Engineer: What is the starting design, and how does it sit on its target?

Analyst: It is a nanobody against an acyl carrier protein from Chloroflexota. Every structure and binding effect here is a prediction, as none of these binders has been made or tested.

Engineer: So these are the two chains, each numbered sequentially rather than by an antibody scheme.

Target: MSVSPSVEETVKKIVMRIVRKKEDEYSPNATFEDMKADSLDIVQILVAVEDTYDIEIPDEDLEDVTDMESFVTVIERIIAEKE

Starting nanobody: QVQLVESGGGLVQAGASLRLSCAASGSSLGRSRILLGWYRQAPGKQRELVAAIPYAIPPANYADSVKGRFTISRDRAKNMVYLQMNSLKPEDTAVYYCNFKVFRPHYSEDSWGQGTQVTVSS

Computed backbone of the complex, before any changes:
């Protein structure tokens, strides 16, 4: 039986692993540009999140994403809508 | 299957501008998993990345040789990708290819256009 971390904790681990930074450099207010994510990093983050939760994030839902907190909020909403 | 059609290439003098367009058609599955790109290949050289932008979230990246001169953009409603090329140099002469890279957790799939020739004379 596995432990189910929060969406924020899961997203933090995925993002920081892909951008190759330590988790203590994470901030909910950071943008992808603040974390030096390049275009490939961003796509890989999206793929990993969608794979982890077995979801598909609509392009429209990402239009309002400005920082990690808004990104996490979108993901939480989509997960909740599946249930 | 994604089909890509480039347009906008041509012969221009150094210092001129061109705008390349790429029309995409076909499957839209996994749009958030798509990296859009422009590559170029000069005679006798390997194909190199010029610019890339994620389909879903917009920070683009560029090759050092084109930063400040080229801009990649996309129109998600029309499934179009653009490359605005300003201050063209003879060194920019190449065949330019549009690329859609679809990512899976452990591999990626590429779709390529046929290419459009850009020739910059001195």
């Amino acid at each position: 039986m596995s432990v189910s971390p929060s969406v924020e904790e899961t997203v933090k681990k995925i993002v920081m692993r892909i951008v190759r930074k330590k988790e203590d450099e994470y901030s909910p207010n950071a943008t992808f540009e603040d974390m030096k994510a390049d275009s490939l990093d961003i796509v890989q983050i999206l793929v990993a999140v969608e794979d982890t939760y077995d979801i598909e994030i609509p392009d429209e839902d990402l239009e309002d994403v400005t920082d990690m907190e808004s990104f996490v909020t979108v993901i939480e909403r989509i997960i909740a809508e599946k249930e | 299957q994604v089909q890509l059609v480039e347009s906008g290439g041509g012969l221009v003098q150094a210092g001129a501008s061109l705008r390349l367009s790429c029309a995409a058609s076909g499957s839209s599955l996994g749009r958030s998993r798509i990296l859009l790109g422009w590559y170029r290949q000069a005679p006798g050289k390997q194909r190199e990345l010029v610019a890339a932008i994620p389909y879903a979230i917009p920070p683009a990246n560029y090759a050092d040789s084109v930063k400040g001169r080229f801009t990649i953009s996309r129109d998600r409603a029309k499934n179009m990708v653009y490359l605005q090329m300003n201050s063209l140099k003879p060194e920019d002469t190449a065949v330019y290819y549009c690329n859609f890279k679809v990512f899976r957790p452990h591999y990626s799939e590429d779709s390529w256009g046929q290419g459009t020739q850009v020739t910059v004379s001195s």

Which parts meet?

Analyst: The nanobody's Leu35 in CDR1, Pro54 in CDR2 and Phe103 in CDR3 gather around the target's Val43, on a largely hydrophobic helical face. Binder Ile57 lies against target Phe32, Ile42, Leu46 and Leu62. CDR2 also hydrogen-bonds to target Ser39, and binder Arg33 and Arg76 pair with target Glu50 and Glu63.

Engineer: Take R33K. The binder's Arg33 rests on target Val47 and forms that salt bridge with Glu50. What does lysine do?

Analyst: The mutant is expected to bind about as well as the starting design, which remains the current lead. Lysine keeps both contacts and also leans against Glu50, so either long, positive side chain seems to serve.

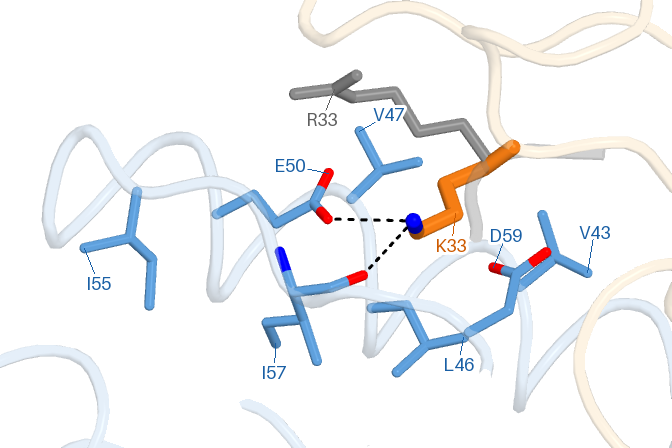
R33K near target Val47 and Glu50, with the old side chain gray, the new one orange and target residues blue. Here and below, any dashes link polar atoms that lie close in one sampled model; the description keeps to bonds found in a majority of the models.

Engineer: What about I34G+F103S? The binder's Ile34 only grazes target Val43, while Phe103 covers Leu40 and Val43.

Analyst: That is expected to be a weaker binder, and it cannot be placed reliably on the target. Serine may leave the hydrophobic patch uncovered, or glycine may loosen CDR1. The two effects cannot be separated.

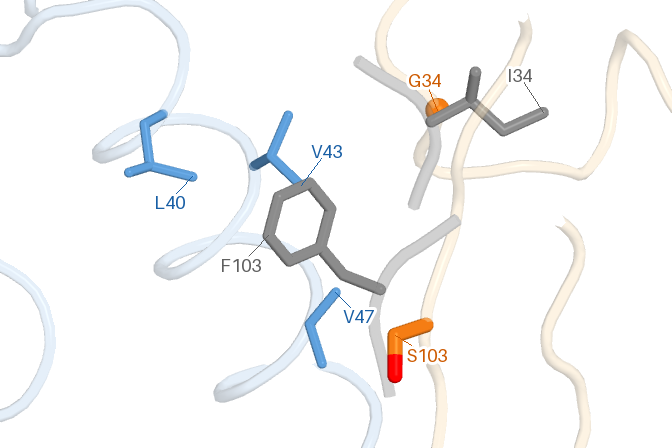
I34G+F103S, with target Leu40, Val43 and Val47.

Engineer: In CDR2, Ala56 sits just within reach of target Leu46, Asp59 and Leu62. How does A56L fare?

Analyst: A weaker binder is expected here too, with no dependable model of the complex. The nearby leucines might seem to invite more hydrophobic bulk, but there is probably too little room.

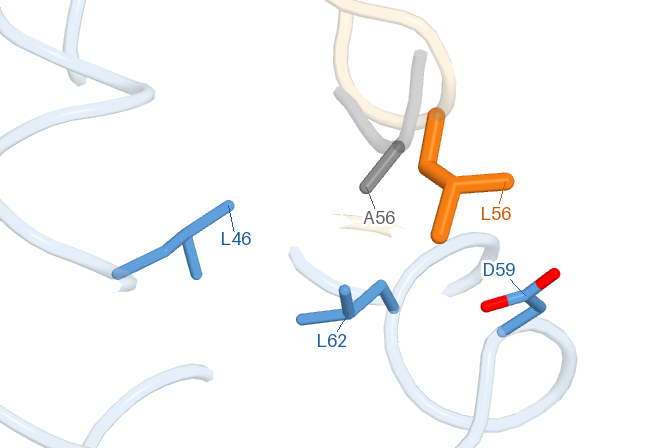
A56L, with target Leu46, Asp59 and Leu62.

Engineer: Next is R31T+Y55R. The binder's Arg31 has no lasting contact, and Tyr55 just brushes target Asp59.

Analyst: This mutant is expected to be a stronger binder and becomes the current lead. Arg55 forms a salt bridge with target Asp59, Thr31 skims Glu56, and Arg33 settles against Glu50. The new charge pair is a plausible cause, although the swaps come together and neither can take sole credit.

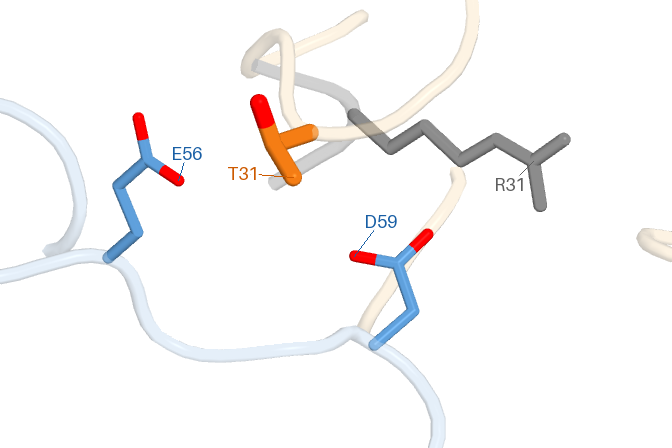
R31T from the R31T+Y55R mutant, with target Glu56 and Asp59.

Engineer: Then R55S replaces the arginine that now pairs with target Asp59.

Analyst: Compared with the current lead, it is expected to be a much weaker binder. No trustworthy pose emerges. Serine has neither the charge nor the reach for that salt bridge, which suggests that Arg55 matters in its own right.

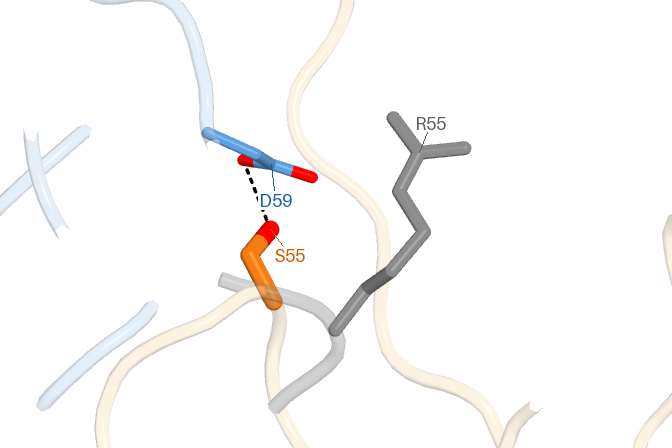
R55S, with target Asp59.

Engineer: And L35N+R55E? The binder's Leu35 lies against target Ser39 and Val43, and Arg55 still has its bridge to Asp59.

Analyst: Again the expectation is a much weaker binder, whose position on the target is uncertain. Glutamate would likely repel Asp59, and asparagine would put a polar group beside Val43. Since losing Arg55 is already costly, this says little about Asn35.

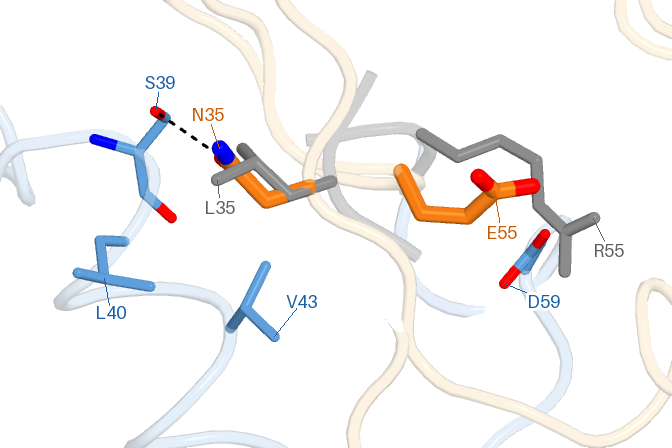
L35N+R55E, with target Ser39, Leu40, Val43 and Asp59.

Engineer: The binder's Pro54 nestles against target Ser39, Ile42 and Val43. What happens with P54L?

Analyst: It is expected to be a far weaker binder, and the modelling settles on no convincing arrangement. CDR2 lies close to the target helix here, so leucine is probably too large.

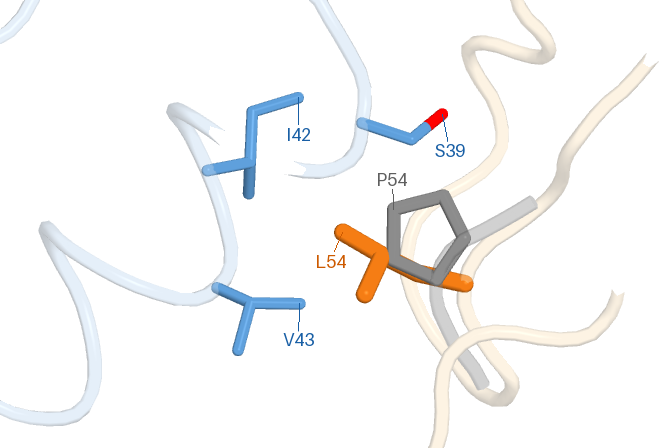
P54L, with target Ser39, Ile42 and Val43.

Engineer: P59V changes another CDR2 proline, which touches target Ile42 and hydrogen-bonds to Ser39 through its backbone.

Analyst: This one is expected to be a much stronger binder, and it takes over as the current lead. Val59 contacts target Glu33 and Ile42. Binder Ser32 now rests against target Ile57, and binder Ala56 against target Asp59, although positions 52 and 59 lose their backbone bonds to Ser39. Replacing the rigid proline may let the loops seat better while keeping hydrophobic contact.

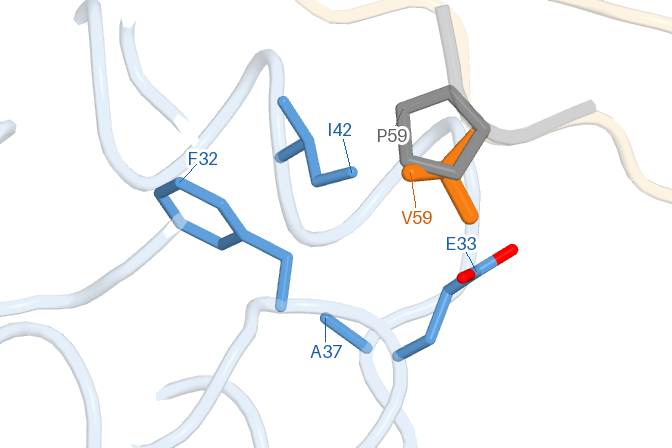
P59V, with target Phe32, Glu33, Ala37 and Ile42.

Engineer: In CDR3, Phe103 covers target Leu40 and Val43, and Pro105 meets Val47 and Asp51. What of F103I+P105F?

Analyst: The pair is expected to make a weaker binder. Ile103 keeps the old contacts, but Phe105 finds no regular partner. CDR1 also loses its backbone bonds from Gly30 to target Asp59 and from Ser32 to target Ile57. Losing the proline may shift the fit, though neither swap is seen alone.

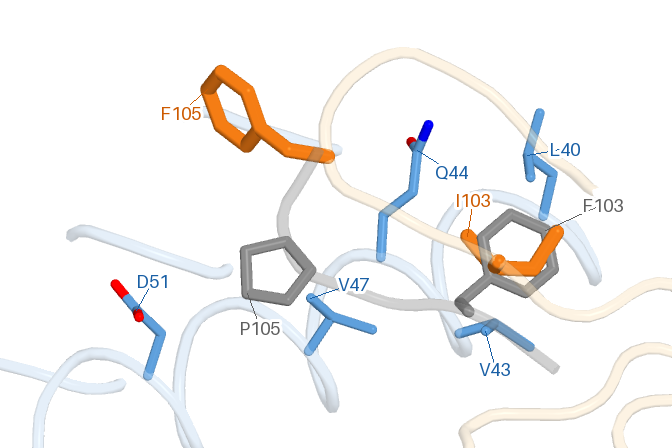
F103I+P105F, with target Leu40, Val43, Val47 and Asp51.

Engineer: P54A returns to the binder proline lying against target Ser39, Ile42 and Val43.

Analyst: With alanine, the design is expected to be a stronger binder, making it the current lead. Ala54 keeps Ser39 and Ile42 but gives up Val43. Binder Arg33 gains contact with target Leu46, Arg55 lies closer along Asp59, and Val59 trades Glu33 for Asp38, while Ala56 eases off Asp59. Together with the leucine result, this suggests a tight spot suited to a small side chain.

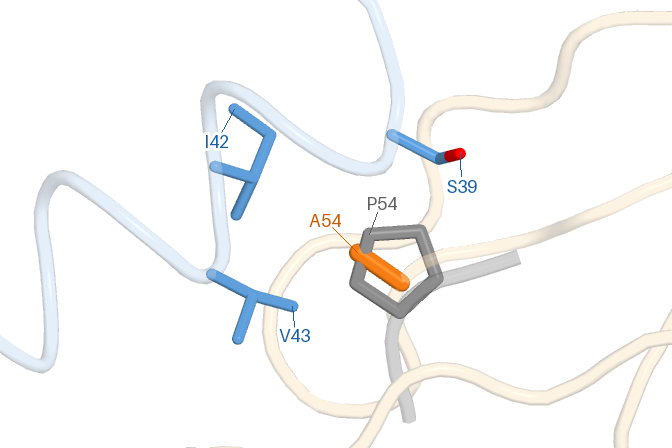
P54A, with target Ser39, Ile42 and Val43.

Engineer: The binder's Gly30 makes a backbone-to-backbone hydrogen bond with target Asp59. How does G30P do?

Analyst: It is expected to be a weaker binder. Pro30 loses hold of the target, and binder Ser32 loses its backbone pairing with target Ile57. Contacts form elsewhere, including Ser32 to Asp59 and Arg76 to Glu63, but apparently do not compensate. Proline lacks an amide hydrogen and restricts the backbone, and either could disrupt this pairing.

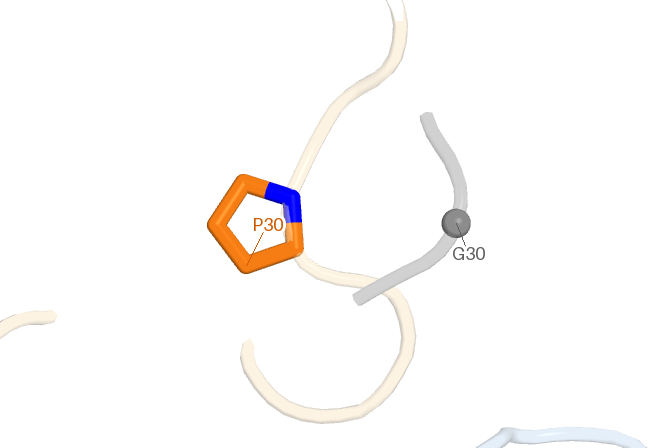
G30P, with the old binder overlaid on the new pose and no target residue near enough to draw.

Engineer: N61G removes a binder side chain that hydrogen-bonds to target Ser39, including its backbone.

Analyst: Predicted binding is essentially unchanged, so the current lead stays. Gly61 makes no lasting contact. The contacts do not explain why the loss costs so little, though water may replace those bonds easily.

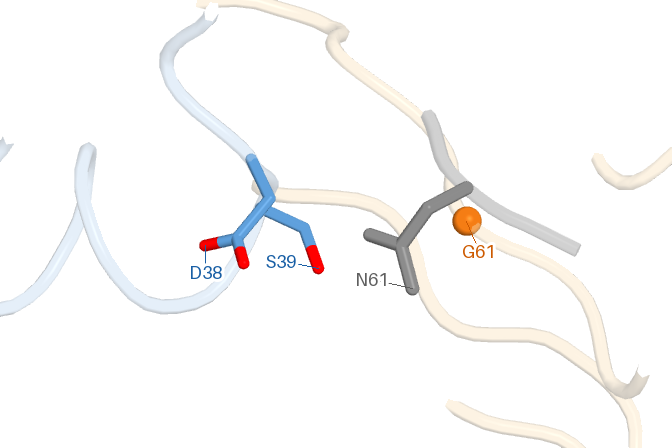
N61G, with target Asp38 and Ser39.

Engineer: What about G30S, at the glycine whose backbone bonds to target Asp59?

Analyst: The mutant is expected to be neither a stronger nor a weaker binder, and Gly30 stays. Serine preserves the bond that proline loses, so the backbone pairing seems to matter more than glycine itself.

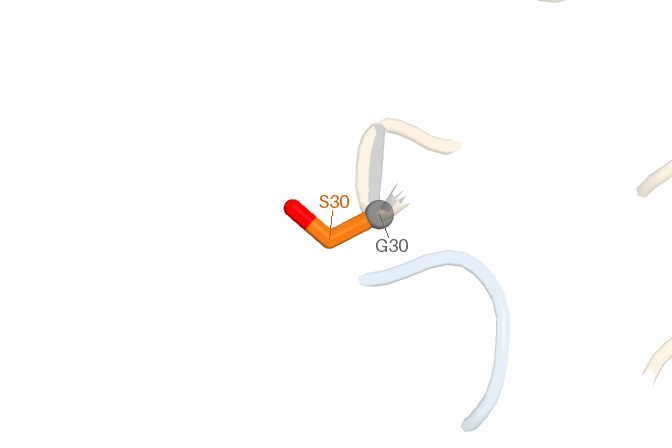
G30S, with no target residue near enough to draw.

Engineer: Now F103V+R104Y. The binder's Phe103 sits over target Leu40 and Val43, and Arg104 only skims Val47.

Analyst: Expected binding stays about level, and the swaps are not kept. Val103 touches Val43 and Val47, while Tyr104 remains peripheral. Binder Asn61 gains contact with target Asp38, and Arg55 lies less snugly along Asp59. A smaller hydrophobic residue appears adequate at 103, at least beside Tyr104.

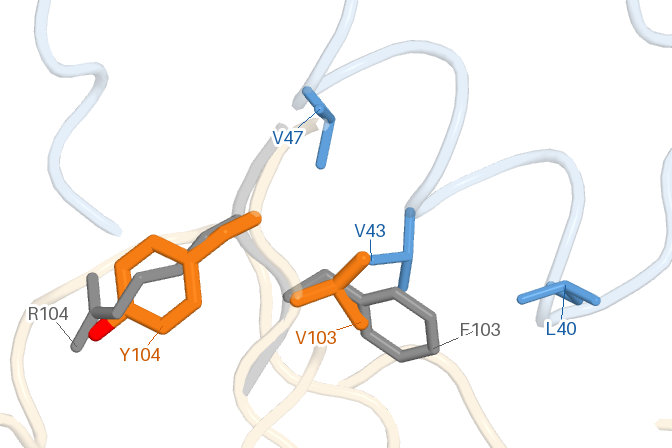
F103V+R104Y, with target Leu40, Val43 and Val47.

Engineer: L35F puts a ring where the binder's leucine meets target Ser39 and Val43.

Analyst: The result is expected to be a weaker binder. Phe35 keeps both contacts and adds Leu40, so the contacts alone do not account for it. The rigid ring may simply fit less comfortably.

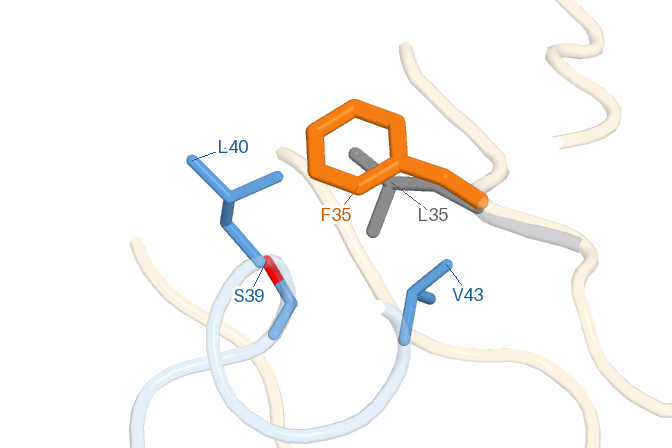
L35F, with target Ser39, Leu40 and Val43.

Engineer: The binder's Ser32 hydrogen-bonds to target Glu50, and it both lies against target Ile57 and bonds to its backbone. What does S32N do?

Analyst: That mutant is expected to be a weaker binder. Asn32 keeps none of those contacts, and binder Gly30 loses its bond to target Asp59. Arg33 picks up the target's Ile57 backbone and Asp59, apparently without making up the loss. Asparagine is probably too big for this close approach.

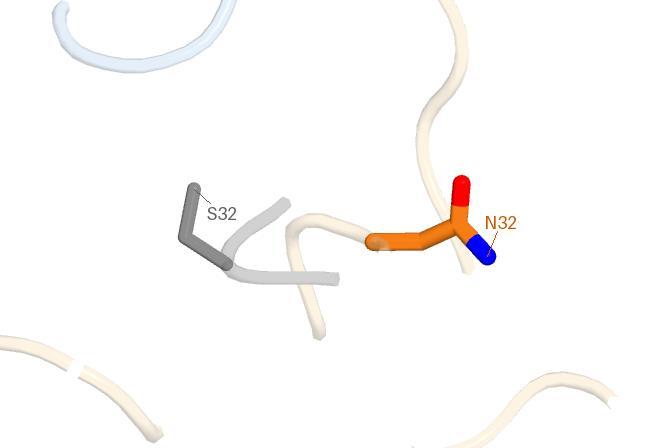
S32N, with the old binder overlaid on the new pose and no target residue near enough to draw.

Engineer: And F103Y, which adds a hydroxyl to the binder's ring over target Leu40 and Val43?

Analyst: It is expected to be an equally good binder, so Phe103 stays. Tyrosine covers the same residues, and its hydroxyl seems neither to help nor to interfere.

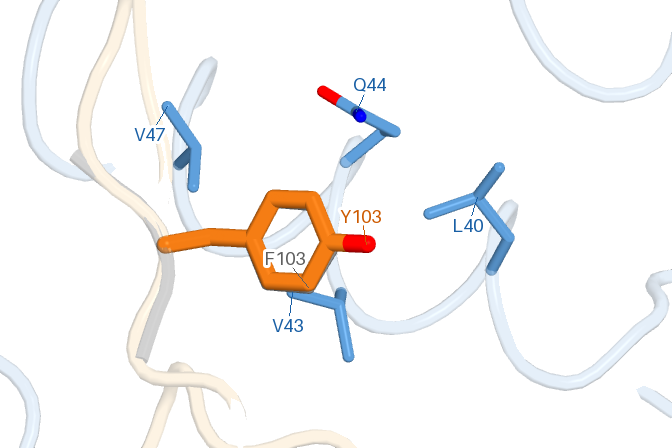
F103Y, with target Leu40, Val43, Gln44 and Val47.

Engineer: Which design comes out best overall?

Analyst: The one carrying R31T+P54A+Y55R+P59V. It is expected to be a much stronger binder than the start, and its interface is modelled with confidence.

Final nanobody: QVQLVESGGGLVQAGASLRLSCAASGSSLGTSRILLGWYRQAPGKQRELVAAIARAIPVANYADSVKGRFTISRDRAKNMVYLQMNSLKPEDTAVYYCNFKVFRPHYSEDSWGQGTQVTVSS

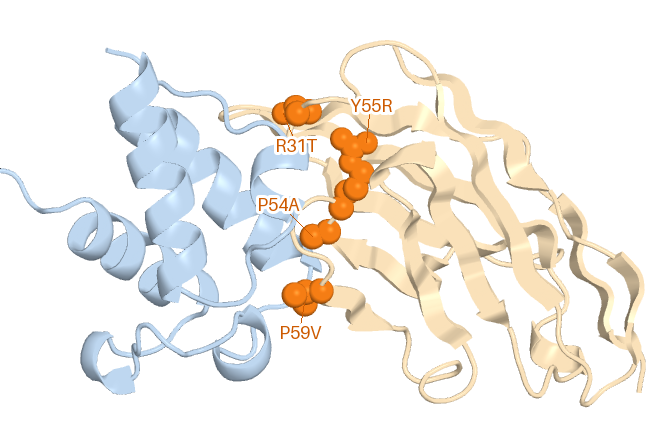
The final complex, with the target pale blue, the binder pale orange and the changed side chains as orange spheres.

Engineer: What does this target want from a binder?

Analyst: The predictions favor a close hydrophobic fit along its helical face, flanked by positive charge. On the binder, that means a small alanine at 54, valine at 59 and leucine at 35. Binder Ile57 stays against target Phe32, Ile42 and Phe71, though no mutant probes it. Position 103 covers target Val43 and accepts phenylalanine, tyrosine and, alongside Tyr104, valine.

For the acidic residues, the predictions favor arginine at binder position 55, facing target Asp59, and arginine or lysine at 33, facing Glu50. CDR1 does best with serine at 32 and glycine or serine at 30, preserving its backbone pairing with target Ile57 and Asp59. Binder Asn61 appears dispensable.

They argue against extra bulk at binder positions 32, 35, 54 and 56, proline at 30, and a short neutral or acidic residue at 55. Serine at 103 and phenylalanine at 105 are also suspect, but each appears only alongside another swap.